Antibody variants against a Bacillales VPS9 domain-containing protein

The target is a VPS9 domain-containing protein from Bacillales, possibly a single domain of it.

Target sequence: MLVEEAKKRIEYLQEYIRMIENYTPTTMEEEAVYLYVQLESVTKVVQELNKKGYRIGNRKLTTVDVSNIIRAKPKDEMHELAKRMFTKNRKRGSRYW

Starting antibody Fv: VH: QVQLQESGPGLVKPSETLSLTCTVSGFKIDFAALHWVRQAPGKGLEWLGVIREARNRDYNTPFTSRLTISVDTSKNQFSLKLSSVTAADTAVYYCARQTNRGLAHWGQGTLVTVSS VL: EIVLTQSPDFQSVTPKEKVTITCRASQSVGTDLHWYQQKPDQSPKLLIKHASILQSGIPSRFSGSGSGTDFTLTINSLEAEDAATYYCQQDYSEPYTFGQGTKLEIK

Predicted starting complex, target first:
């Protein structure tokens, strides 16, 4: 990898980190996508949301509920990132860049 | 400091294509949701569309056949093209950045007049 | 598409008075409603998001309330600098839409 390519990737990663650290979720859907970006596991996201007391009506969330939230049309930049990560993870493994 | 600035021709002939560029500084557009909004003279705000991080484009219904929003991440720019313009497309055009929810940062706006 | 109807269209107001602007949505938007201020020859400025969250740098005399279909922007003691047009905007469902605007002038 050329030094200039490495510098561009560092700048990209710095902006990526800043976006995540500056995000403040305010709804269940925002919390779900935010947790997915950090945990990369629908099961873990479900566990965290239920632990925080989120419910759909009178029932606990399931992995289907969280998957549907992530796949829905994105409403913000975190949702877009979560959906992109979800799609890549479903197709086979993370890629080293 | 986040800044957005619109640029492009101020006068466009009817039936031609209106083309604008928004140049951005203070953030990388790679992860941003980027909007175009317009305002006819003396009128209210009209949402035109958005381009998102995965380059998904959502346009307001009247514009789906005429509007293209595109991005050039290497230049930190995104652009608007509106084809087959008429006098009804005369407006101030704004680019705006969505941060989480709401349009938190706006360009200064540029007036585009459609006239012979 | 979701139509946002503001009231009033225009209001002339004495400084220090309380001003209330309403926004009514044609269907529920939850709390996905935002308020903007636009002064003459300037770009819109985000004041309040999610119906009630005051943005950084916005004076505390501004507040918002409501959910579902009925929303209110309040300026608790009007200042001369608040003469502007105010817009509500929903991003609950695409296409995103703005209210028609409420113009405030100082008497």
């Amino acid at each position: 990898m050329l030094v200039e390519e490495a510098k561009k990737r560092i700048e990209y990663l710095q902006e990526y980190i800043r976006m995540i650290e500056n995000y403040t979720p305010t709804t269940m859907e925002e919390e779900a996508v935010y947790l997915y970006v950090q945990l990369e596991s629908v099961t873990k996201v479900v566990q965290e949301l239920n632990k925080k007391g989120y419910r759909i009506g009178n029932r606990k969330l399931t992995t289907v509920d969280v998957s549907n939230i992530i796949r829905a049309k994105p409403k913000d930049e975190m949702h877009e990132l979560a959906k992109r990560m979800f799609t890549k993870n479903r197709k086979r493994g993370s890629r080293y860049w | 400091q986040v800044q957005l600035q619109e640029s492009g021709p101020g006068l466009v002939k009817p039936s031609e294509t209106l083309s604008l560029t928004c140049t951005v500084s203070g953030f990388k557009i790679d992860f941003a949701a980027l909007h175009w909004v317009r305002q006819a003279p003396g009128k209210g705000l009209e949402w035109l569309g958005v381009i998102r991080e995965a380059r998904n484009r959502d346009y307001n219904t009247p514009f789906t056949s005429r509007l293209t929003i595109s991005v050039d991440t290497s230049k930190n720019q995104f652009s608007l093209k509106l084809s087959s313009v008429t006098a009804a497309d005369t407006a101030v055009y704004y680019c705006a950045r969505q941060t989480n929810r709401g349009l938190a940062h706006w360009g200064q706006g540029t007036l585009v007049t459609v006239s012979s | 598409e979701i139509v946002l109807t503001q009231s009033p269209d225009f209001q002339s107001v004495t400084p220090k008075e309380k001003v209330t602007i309403t926004c009514r949505a044609s269907q529920s938007v939850g709390t996905d409603l935002h308020w903007y201020q636009q002064k003459p020859d300037q770009s819109p400025k985000l004041l309040i998001k999610h119906a009630s969250i005051l943005q950084s740098g916005i004076p505390s005399r501004f507040s918002g309330s409501g959910s579902g279909t009925d929303f209110t922007l309040t300026i608790n003691s009007l200042e001369a600098e608040d003469a502007a047009t105010y817009y509500c905007q929903q991003d609950y469902s695409e296409p995103y839409t703005f209210g028609q605007g409420t113009k405030l002038e100082i008497k």

The site combines helical residues, including E11, Y12, E15, Y16, M19, E30, E77, E80 and R84, with loops around Y23 to T27 and K73 to D76. Antibody residues are marked HC (heavy chain) or LC (light chain), and unmarked residues belong to the target. Numbering is sequential along each chain. Every structure and effect described here comes from a computed model of the interface, with nothing measured.

Step 1. HC N56H replaces a CDR-H2 asparagine that hydrogen-bonds to E80. Predicted binding is greatly improved, and this variant becomes the current lead. The histidine only grazes E80, so the contacts do not explain the gain.

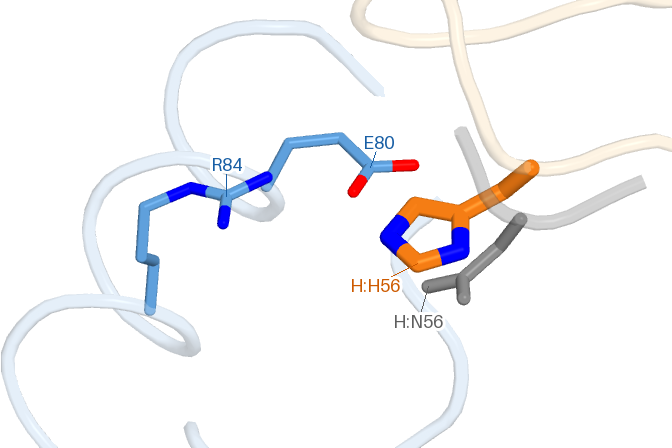
HC N56H beside E80 and R84, with the old side chain gray, the new one orange and target residues blue. These views use one predicted model apiece and draw its polar contacts as dashes; a bond that most other predictions lack is treated as absent in the text.

Step 2. HC R101E reverses the charge of a CDR-H3 arginine that lies against K75, although both are positive. Predicted binding is sharply reduced. The model finds no reliable pose; repulsion from nearby E30 and D76 may outweigh any attraction to K75.

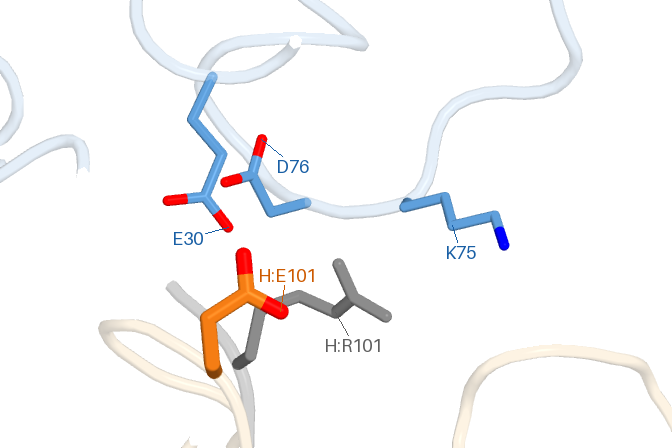
HC R101E laid onto the earlier pose, with E30, K75 and D76.

Step 3. HC A33F+T99R changes a CDR-H1 alanine with no steady contact and a CDR-H3 threonine that brushes E77. Predicted binding is improved, and both substitutions are carried forward. The phenylalanine packs against D76, E77 and E80, while the arginine lightly touches N22 and E77. E80 also gains a salt bridge to HC R52 and a hydrogen bond to HC H56. The ring plausibly fills unused space, though neither substitution is tested alone.

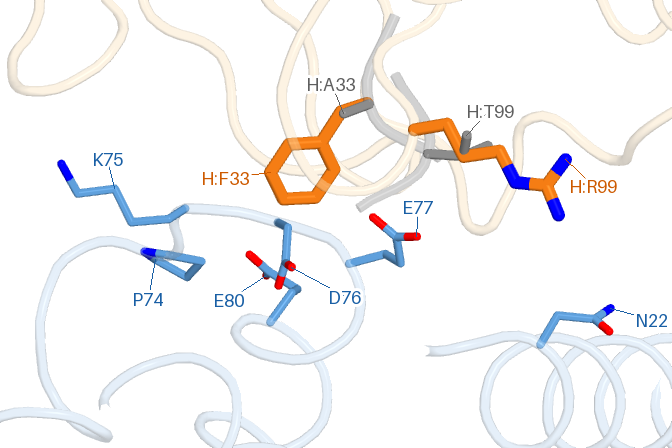
HC A33F+T99R with N22, P74, K75, D76, E77 and E80.

Step 4. HC E53D+R99G shortens a CDR-H2 glutamate that rests on E80 and pairs with R84, and removes the arginine near N22 and E77. The pair leaves predicted binding reduced. The aspartate keeps the same partners and the glycine skims D76, but HC N100 loses its hydrogen bonds to D76 and E77. Glycine may loosen CDR-H3, at a cost that a new salt bridge from HC R97 to E77 does not repay.

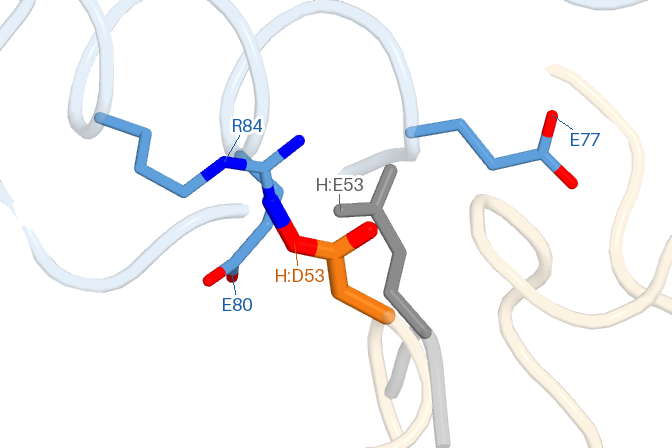
HC E53D with E77, E80 and R84.

Step 5. HC D58T replaces a CDR-H2 aspartate salt-bridged to K73. Predicted binding is essentially unchanged, and the current lead keeps the aspartate. Threonine hardly reaches K73, so the bridge looks dispensable, perhaps because LC E94 can also pair with that lysine.

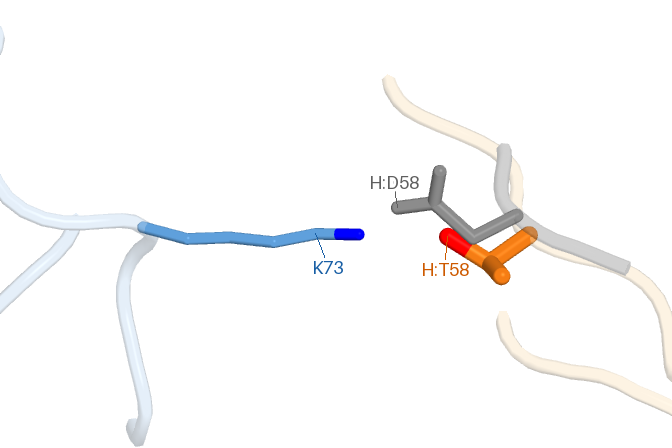
HC D58T beside K73.

Step 6. HC F31K+H56I exchanges a CDR-H1 ring lying on Y12 and E15, and the histidine bonded to E80. Here predicted binding is strongly reduced. No dependable pose emerges; lost aromatic packing, the lost hydrogen bond or both could be responsible.

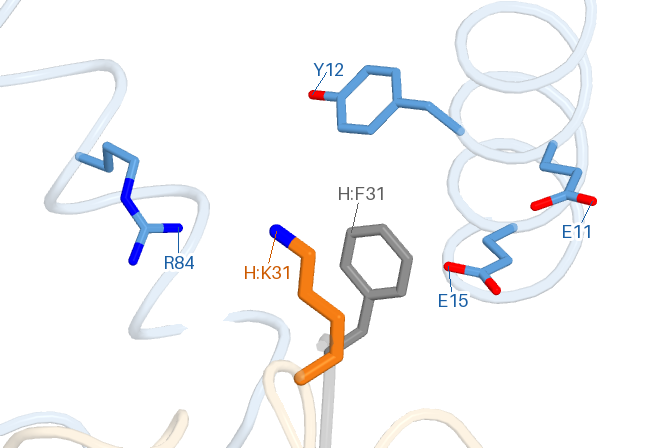
HC F31K with E11, Y12, E15 and R84.

Step 7. HC F31V + LC I53V trims the same ring and a CDR-L2 isoleucine resting on T26. Predicted binding is greatly reduced. The antibody shifts, placing HC V31 against E80 and R84 and leaving LC V53 without a steady partner. Valine may be too small to anchor CDR-H1 at Y12, although the LC substitution could contribute.

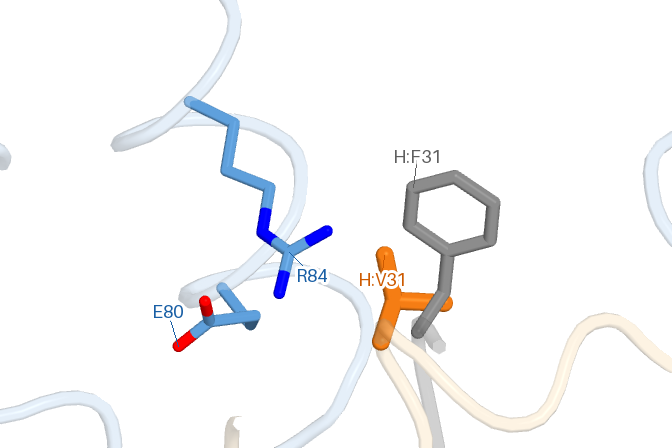
HC F31V with E80 and R84, the old binder laid onto the new pose.

Step 8. HC F33K+N100K replaces the ring on D76, E77 and E80, and a CDR-H3 asparagine that hydrogen-bonds to E30, D76 and, through its own backbone, E77. The result is much reduced predicted binding. The antibody cannot be placed with confidence, suggesting that positive charge is no substitute for shape and hydrogen bonding on this acidic patch.

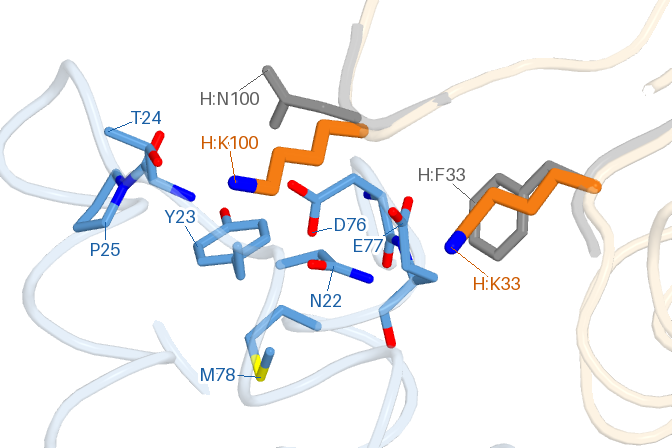
HC F33K+N100K laid onto the earlier pose, with N22 to P25 and D76 to M78.

Step 9. HC R101S + LC G30S alters the arginine against K75 and a CDR-L1 glycine with no steady contact. Predicted binding is heavily reduced. Neither serine engages the target consistently. Together with step 2, this suggests that the long arginine matters, though losing the glycine may also cost something.

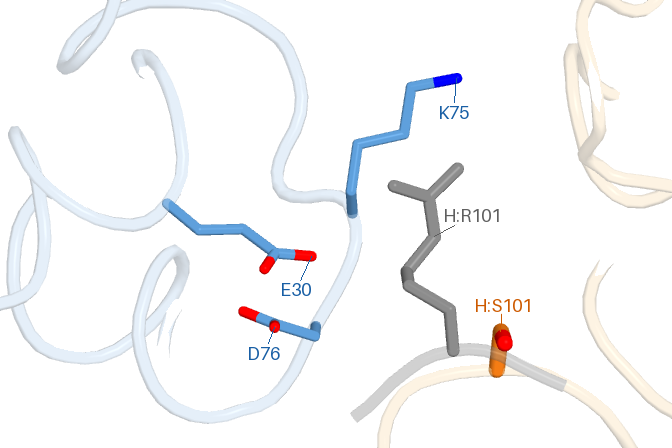
HC R101S with E30, K75 and D76.

Step 10. HC D30I+E53S changes a CDR-H1 aspartate lacking a steady partner, and the glutamate that pairs with R84 but sits close to acidic E80. Predicted binding is improved, so both join the current lead. Isoleucine packs against Y12, and serine stays against E80 while giving up the R84 bridge. Added hydrophobic contact and relief of charge repulsion are both plausible causes.

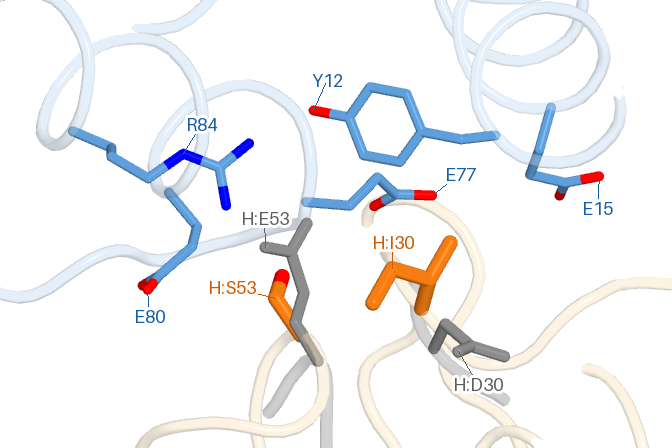
HC D30I+E53S with Y12, E15, E77, E80 and R84.

Step 11. HC F31R+R52Y replaces the ring now nestled among Y12, E15, Y16 and M19, and a CDR-H2 arginine near the like-charged K73. Predicted binding is reduced by a wide margin. The tyrosine meets P74 and E80, but HC R31 lies against positive R84, and HC I30 loses Y12. The likeliest cause is again a lost grip on the Y12 helix.

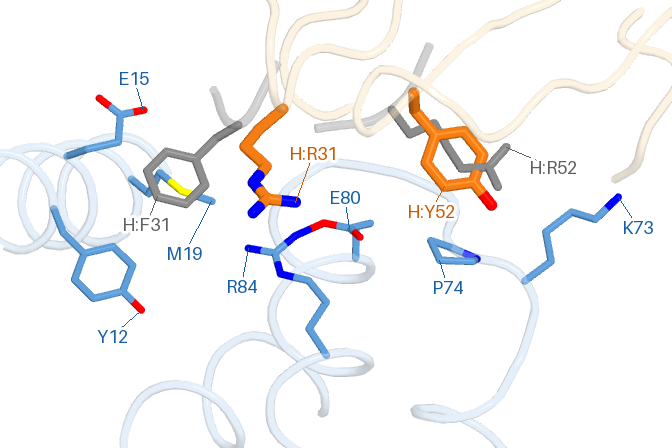
HC F31R+R52Y with Y12, E15, M19, K73, P74, E80 and R84.

Step 12. HC F27K+R52K swaps a CDR-H1 phenylalanine that grazes E15 and the same arginine near K73. With these, predicted binding is improved, and both are kept. HC K27 has no steady contact, while HC K52 hydrogen-bonds to the P74 backbone. HC H56 also reaches P74, HC S53 bonds to E80, and HC I30 touches E15. The slimmer lysine may let CDR-H2 settle closer, but the two effects cannot be separated.

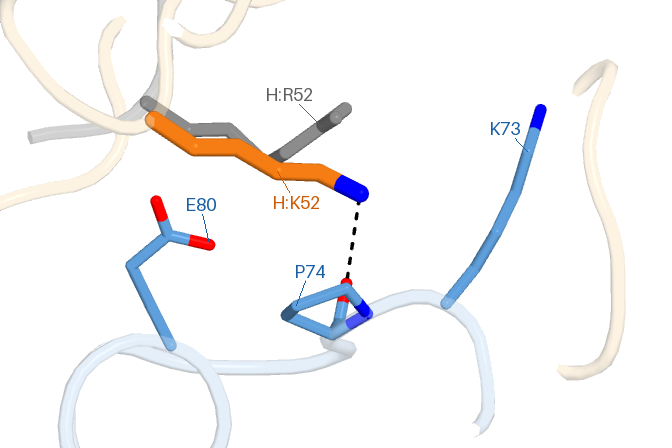
HC R52K with K73, P74 and E80.

Step 13. HC D58Y+N100F replaces the aspartate paired with K73 and the asparagine that now lies on Y23 and bonds to D76 and E77. Predicted binding is severely reduced. There is no trustworthy pose to inspect. Since the K73 bridge is expendable in step 5, suspicion falls on losing the asparagine, although the bulky tyrosine might also clash.

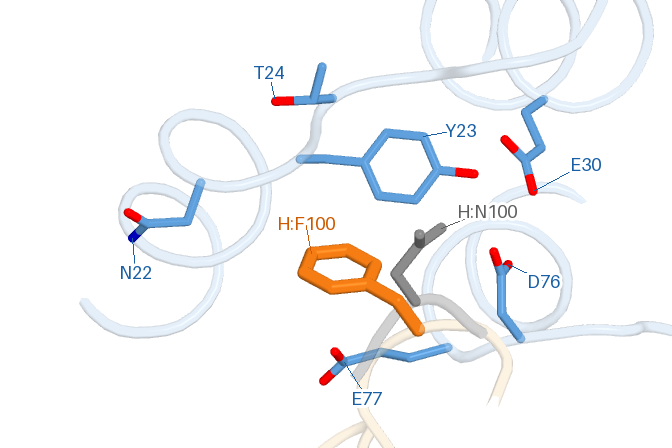
HC N100F with N22, Y23, T24, E30, D76 and E77.

Step 14. HC N100D + LC D32E puts a charge on that asparagine's position and lengthens a CDR-L1 aspartate salt-bridged to K75. This leaves predicted binding greatly reduced. In a different pose, HC D100 makes backbone hydrogen bonds with the target's K51 and K52 and pairs with its R55, while LC E32 has no steady contact. D76 and E30 probably repel the new carboxylate from the original site.

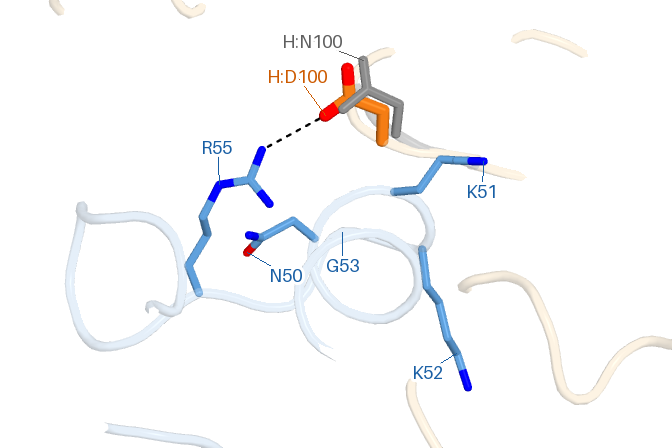
HC N100D with target N50 to G53 and R55, the old binder laid onto the new pose.

Step 15. HC Q98D+N100R changes a CDR-H3 glutamine bonded to the K75 backbone, along with the asparagine at Y23, D76 and E77. Predicted binding is sharply reduced. The pose is uncertain, but aspartate is poorly suited to replace the glutamine's bond, and arginine may be too long for the asparagine's niche.

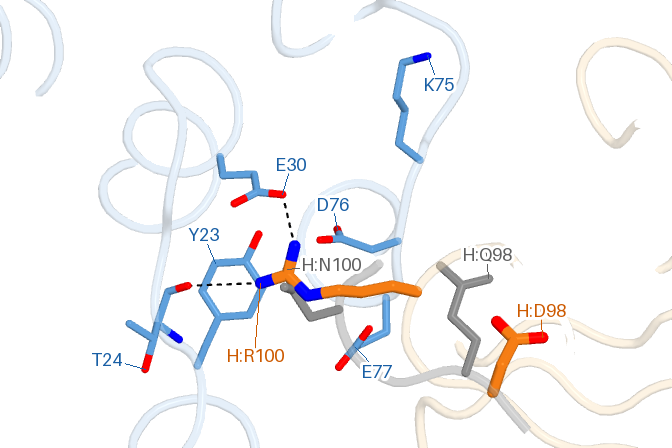
HC Q98D+N100R with Y23, T24, E30, K75, D76 and E77.

Step 16. HC K52V+Q98Y replaces the side chains bonded to the backbone of P74 and K75. Predicted binding is strongly reduced. No convincing pose remains, possibly because valine cannot make the lysine's hydrogen bond and tyrosine cannot copy the glutamine's geometry.

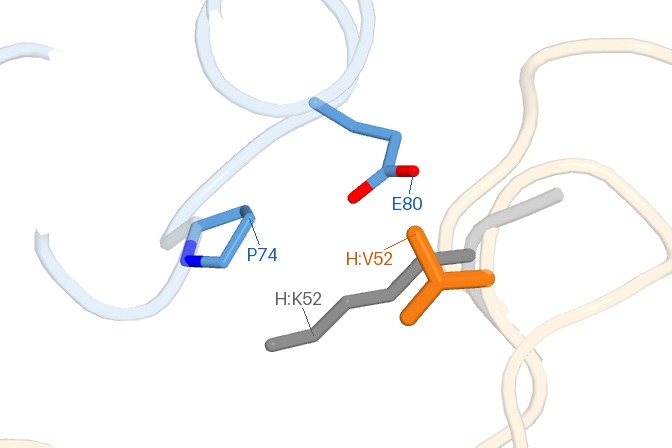
HC K52V with P74 and E80.

The best design is the lead from step 12, carrying HC F27K+D30I+A33F+R52K+E53S+N56H+T99R with the starting LC. Its modelled interface is confident, and predicted binding is greatly improved over the start.

Final sequence: VH: QVQLQESGPGLVKPSETLSLTCTVSGKKIIFAFLHWVRQAPGKGLEWLGVIKSARHRDYNTPFTSRLTISVDTSKNQFSLKLSSVTAADTAVYYCARQRNRGLAHWGQGTLVTVSS VL: EIVLTQSPDFQSVTPKEKVTITCRASQSVGTDLHWYQQKPDQSPKLLIKHASILQSGIPSRFSGSGSGTDFTLTINSLEAEDAATYYCQQDYSEPYTFGQGTKLEIK

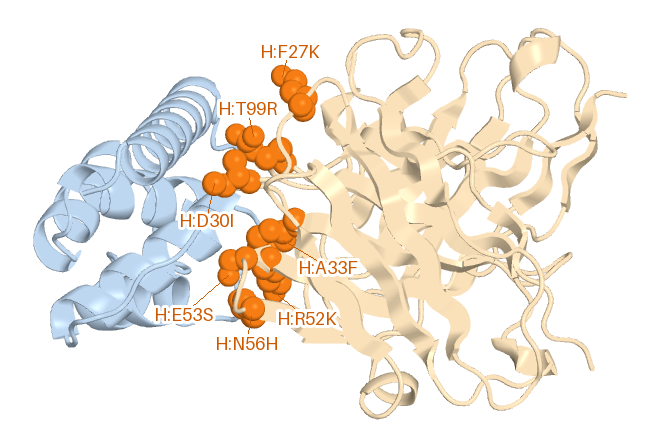
The final complex, with the target pale blue, the binder pale orange and side chains that differ from the start as orange spheres.

The predictions favor hydrophobic packing on the Y12 helix, with phenylalanine at HC 31 and isoleucine at HC 30, and another ring at HC 33 across P74 to E77 and E80. Near E80 they favor neutral hydrogen-bonding residues, HC S53 and HC H56. The K73 to D76 loop is held along its backbone by HC K52, HC Q98 and LC Y92, while LC D32 and LC E94 pair with its lysines. In CDR-H3, the preferred arrangement is a compact, neutral HC N100 between HC R99 and HC R101, which pair with E77 and E30.

HC 58 tolerates threonine. The changes to avoid are small or basic residues at HC 31, lysine at HC 33, charge or bulk at HC 100, and loss of HC Q98 or HC R101. Most of these preferences rest on paired substitutions, so their assignment to single positions is an inference.